Mutating a minibinder against the curli assembly protein CsgC

The target was the curli assembly protein CsgC from Hymenobacter.

Target sequence: MYPLLFVLLTPLAGMWPQPTGPCQARLDAQRTGELLTLVGHCQNTSDQPMEVRYEMVTDKRGAAGTSHNAQSGYVTVAARESGVLSQSTMNVGEADHYAVHLRLFGADNRLLAQDSLIRP

Starting binder sequence: MAKVRIKLTSSDGKTVVLELEAPADTPLTIRVGDDINTIKIMPGENEFELDLPVSEEAKRKVAEEIRRQLQ

Every structure and binding outcome described here was predicted by computation rather than measured.

The first trial made the binder mutation D51E, which was predicted to be neutral relative to the parent, the best design so far. Both residues lay against target H68 and hydrogen-bonded to it backbone to backbone, a pairing that left room for a longer side chain.

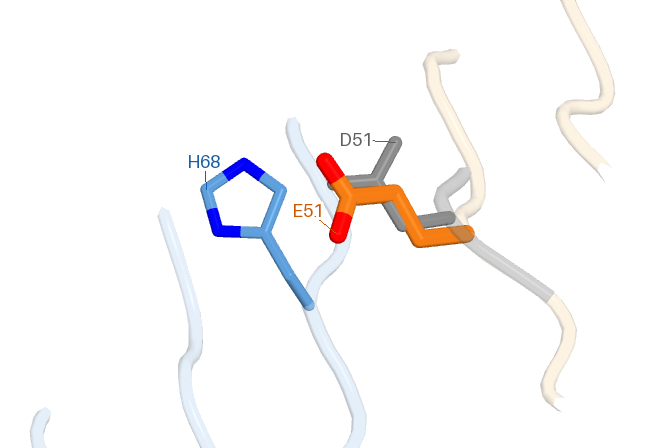
D51E beside target H68, with the old side chain in gray, the new one in orange and target residues in blue. Here and below, any dashes link polar atoms that lie close in one sampled model; the text follows the consensus of the predictions, so the two can differ.

D34F was predicted to be tolerated, and the parent was kept. This binder loop residue bonded to target N91 through its main chain, which phenylalanine supplied just as aspartate had.

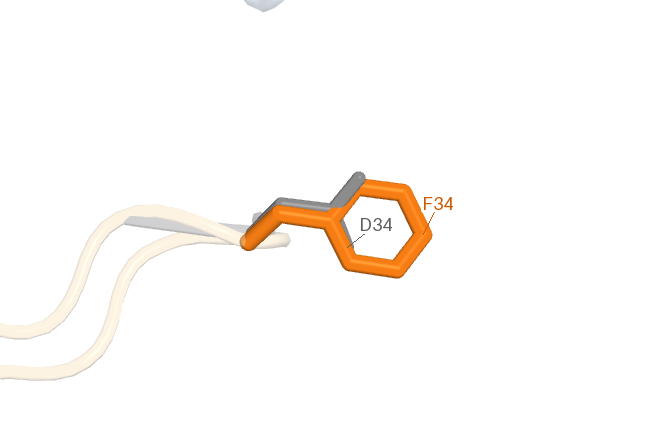
D34F, with no target residue near enough to be drawn.

E45M was predicted to be harmless but brought no advantage. Either side chain only grazed target S72, G73 and Y74, and a new hydrogen bond from binder E47 to target S72 made no evident difference.

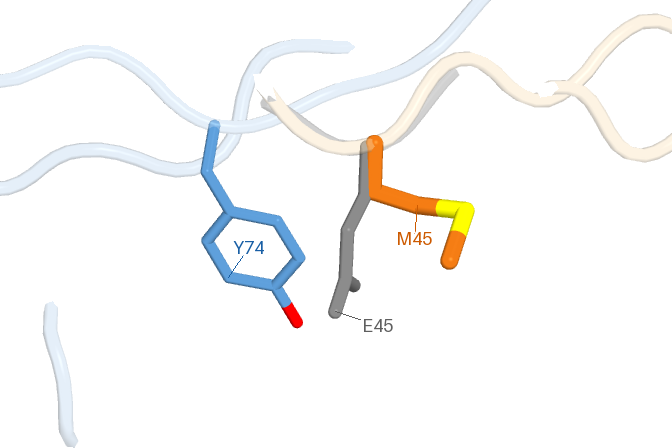
E45M beside target Y74.

D51N was predicted to leave binding about the same, so the parent stayed. Asparagine preserved the backbone pairing and packing with target H68. Together with D51E, this suggested that neither the charge nor the exact length of the side chain mattered much.

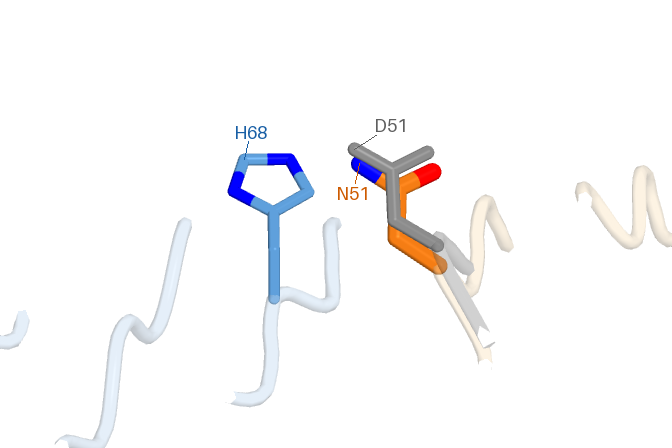
D51N beside target H68.

M42P and V54G together were predicted to be severely damaging. Binder M42 had rested on target V84, L85 and S86, whereas binder V54 had no consistent contact. The variant could not be placed reliably on the target, and the trial did not separate the two mutations.

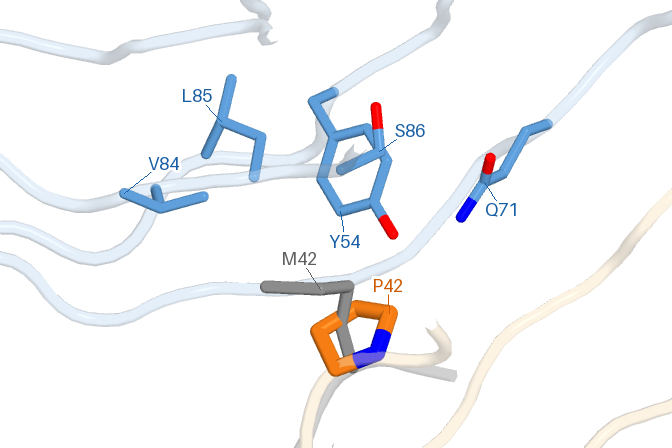
M42P with target Y54, Q71, V84, L85 and S86.

I36P was predicted to weaken binding greatly. Isoleucine had paired its backbone with target N91, but proline, which has no amide hydrogen to donate, merely lay against that residue. The bonds from binder D34 to target N91 and binder D51 to target H68 also disappeared, suggesting that the disturbance spread across the interface.

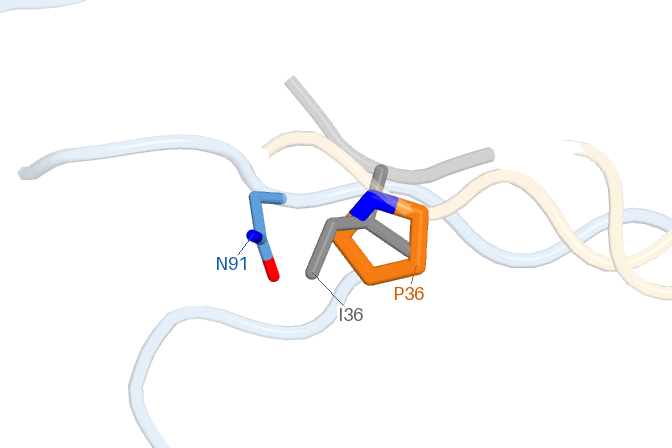
I36P beside target N91.

M42W was predicted to be harmful. Tryptophan kept the packing on target V84, L85 and S86 and added a hydrogen bond to the L85 backbone. Binder K40 gained a bond to target Q71 but lost its packing on target Q87, and binder D51 no longer paired with target H68. The bulky ring may have been accommodated at the expense of contacts elsewhere.

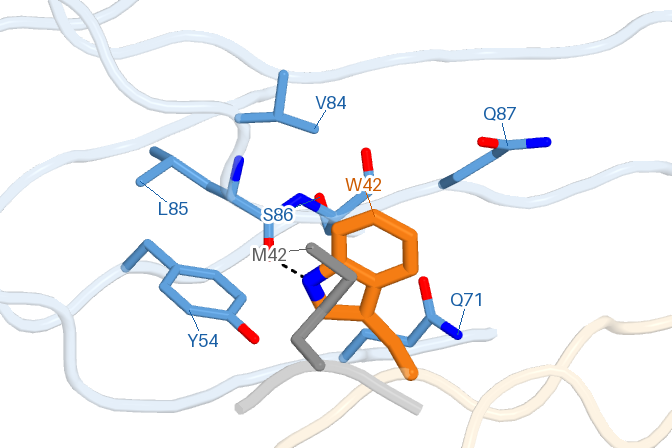
M42W with target Y54, Q71 and V84 to Q87.

D35M and E45P together were predicted to be highly advantageous, and this variant became the parent. Binder position 35 exchanged a salt bridge to target K60 for nonpolar packing on A64 and G65 in a target loop. Binder P45 bonded to the backbone of target S72, which proline can do through its carbonyl oxygen.

The binder also shifted, changing the register of its fifth strand, meaning which residues faced each other across the interface. Target S72, A70 and H68 had paired with binder residues 47, 49 and 51, and now paired with 45, 47 and 49. Binder N46 and the backbone of binder K40 gained hydrogen bonds to target Q71. The new alignment plausibly underlay the gain, although neither mutation could be credited alone.

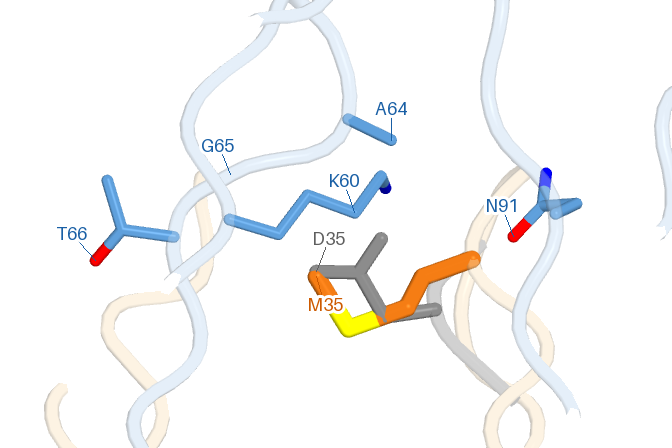
D35M with target K60, A64, G65, T66 and N91.

The combination of P45F and E49P was predicted to be strongly deleterious, and no dependable binding mode emerged. Both positions had paired with the target backbone, binder P45 at S72 and binder E49 at H68. Proline at 49 would remove a hydrogen-bond donor from the strand, but losing proline at 45 may also have contributed.

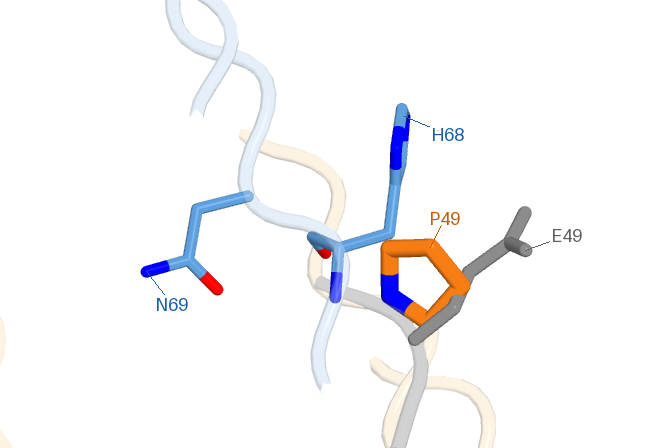
E49P near target H68 and N69, with the variant laid onto the parent's pose.

M42P, now tried alone, was predicted to weaken binding sharply. Methionine had covered target L85 and S86, whereas proline only skimmed target Y54, Q71 and L85. The binder moved, and its M35 left the target loop. Since tryptophan had also fared poorly, position 42 appeared to suit a long, flexible side chain better than a rigid ring.

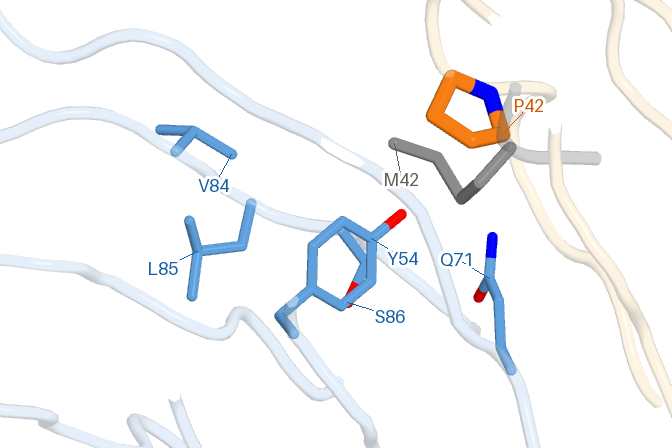
M42P with target Y54, Q71, V84, L85 and S86.

I36M with I41V was predicted to be very harmful. Binder M36 retained the backbone bonds to target N91, and binder V41 gave up only a marginal contact with target Q71. Yet the fifth strand returned to its starting register, and binder M35 lost target A64 and G65. The small local changes did not explain this, and neither mutation was isolated.

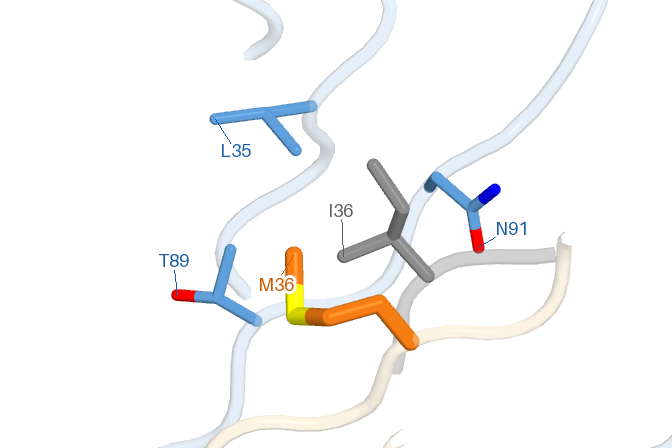
I36M with target L35, T89 and N91.

For E47A, the prediction was a large weakening of binding. Glutamate had paired its backbone with target A70, but alanine paired with target S72, as in the starting register, and binder M35 again left the target loop. Alanine favors strands relatively little, which may have mattered, but the contacts showed no specific role for the glutamate side chain.

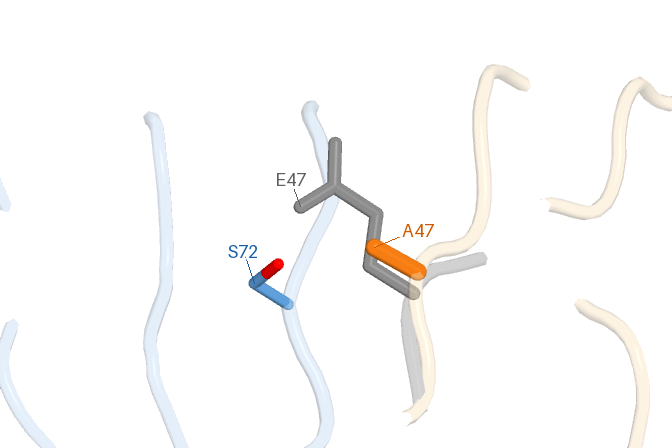
E47A near target S72, with the old binder laid onto the new pose.

K40Y was predicted to be highly damaging. Tyrosine kept the backbone pairing and packing with target Q87, but the main-chain bond to target Q71 was lost. The binder slid back to the earlier register, giving up its P45 bond and M35 packing. A broad ring may have fitted the parent's pose less well than flexible lysine.

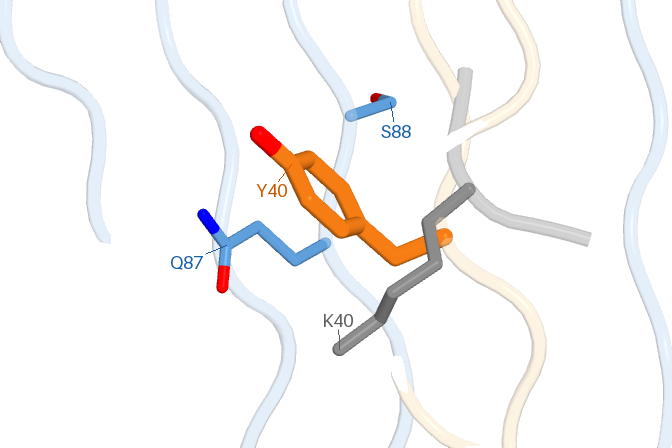
K40Y beside target Q87 and S88.

F48Y was predicted to be markedly deleterious. Phenylalanine had lain across target N69 and Q71, while tyrosine retained only Q71. The starting register reappeared, and the contacts of binder M35 and P45 were lost. One added hydroxyl was enough, perhaps because the space around the ring could not fit it or satisfy its hydrogen bonding.

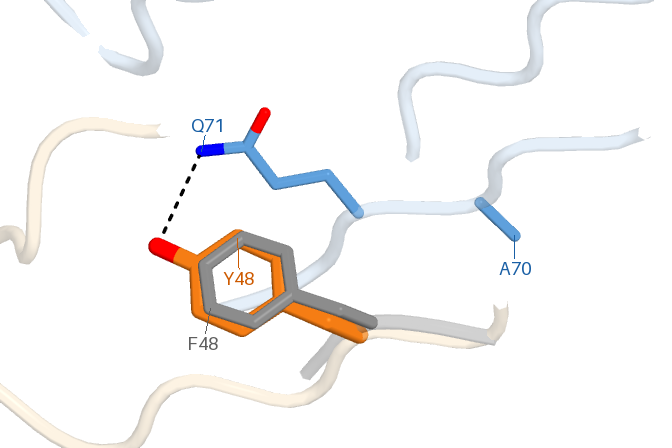
F48Y near target A70 and Q71, with the old binder laid onto the new pose.

D34S and G44Q together were predicted to weaken binding. Binder S34 kept the backbone bond to target N91. Where glycine had scarcely reached the target, binder Q44 lay against target Y74 and hydrogen-bonded to target Y54 and the L85 backbone. These gains came with the old register and loss of the M35 packing. The earlier tolerance of D34F made G44Q the likelier cause, though it was not tested alone.

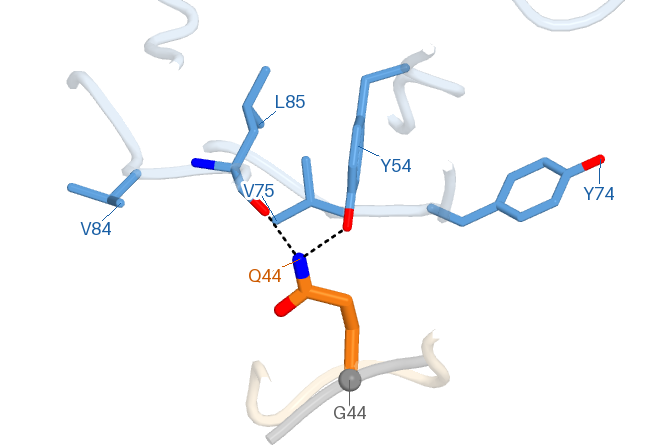
G44Q with target Y54, Y74, V75, V84 and L85, with the old binder laid onto the new pose.

E49S was predicted to be very damaging. Glutamate had both paired with and rested against target H68, whereas serine paired with target A70, in the starting register. Binder M35 and P45 lost their contacts as well. The longer side chain may have helped hold the strand opposite the histidine.

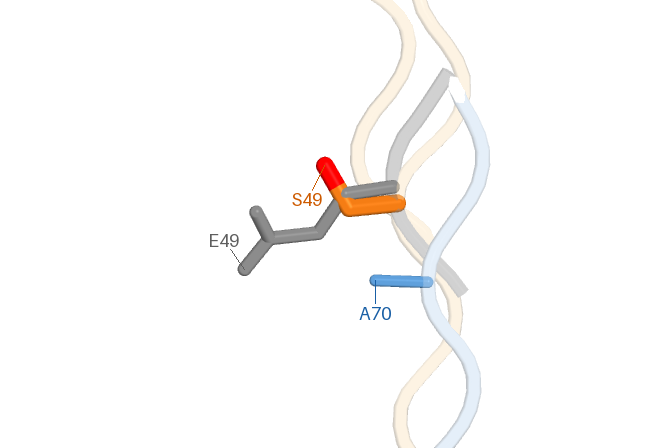
E49S near target A70, with the old binder laid onto the new pose.

T38I was predicted to be beneficial and was carried into the parent. Isoleucine kept the backbone pairing with target T89 and added packing against it. Like threonine, it is beta-branched and suits a strand, but its larger nonpolar surface probably made the closer fit. Binder M35 extended onto target T66 and S67, and binder I36 settled against target N91, although binder P53 left target G65.

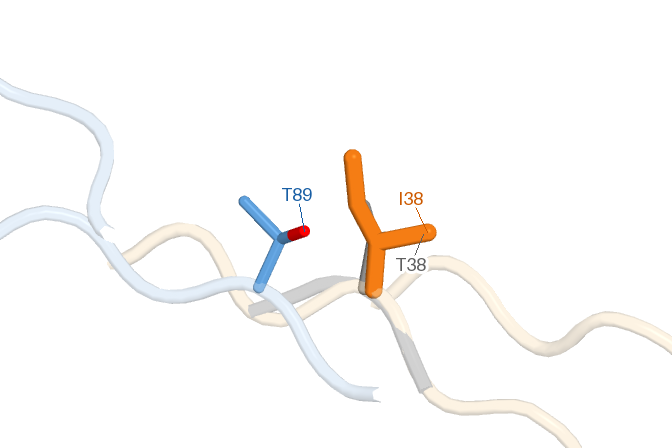
T38I beside target T89.

I39P was predicted to strengthen binding, and it too was retained. Like isoleucine, proline only brushed target N69, Q71 and Q87, now with S88 as well. The gains lay elsewhere: binder M35 reached target K60, binder N37 hydrogen-bonded to target N69, and binder M42 met target M56. Unlike position 36, position 39 had no backbone bond to the target to lose, and proline may have steadied a favorable shape of the strand.

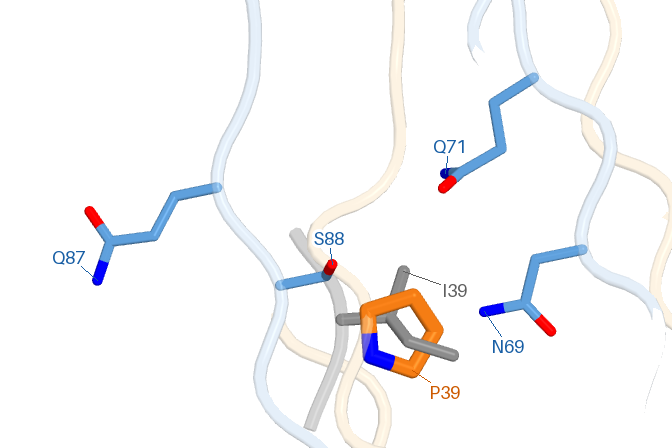
I39P with target N69, Q71, Q87 and S88.

The best design overall carried D35M, T38I, I39P and E45P. It was predicted to bind far more strongly than the starting design, with a confidently modelled interface.

Final binder sequence: MAKVRIKLTSSDGKTVVLELEAPADTPLTIRVGDMINIPKIMPGPNEFELDLPVSEEAKRKVAEEIRRQLQ

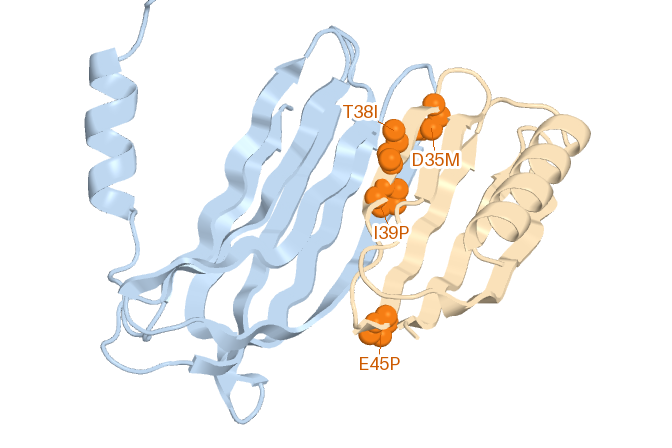
The whole final complex, with the target in pale blue, the binder in pale orange and the side chains that differ from the start as orange spheres.

The predictions favored a binder that paired backbones with two target strands. Binder residues 36, 38 and 40 met target N91, T89 and Q87, while binder residues 45, 47, 49 and 51 met target S72, A70, H68 and T66. Among the binder's side chains, they favored methionine at 35 over the target's 60s loop together with proline at 45, isoleucine at 38 against target T89, and proline at 39. They also favored keeping flexible methionine at 42 and lysine at 40, phenylalanine at 48 over target N69 and Q71, glutamate at 47 and 49, and probably glycine at 44. Positions 34 and 51 accepted substitutions, at least in the starting pose.

The predictions disfavored proline at binder position 36 and probably 49, where the backbone paired with the target, as well as the rings tried at 40 and 42, a hydroxyl on the ring at 48, and short side chains at 47 and 49. Above all, they favored preserving the shifted strand register, since every variant that slipped back was predicted to bind more weakly than its parent, even when it made new local contacts.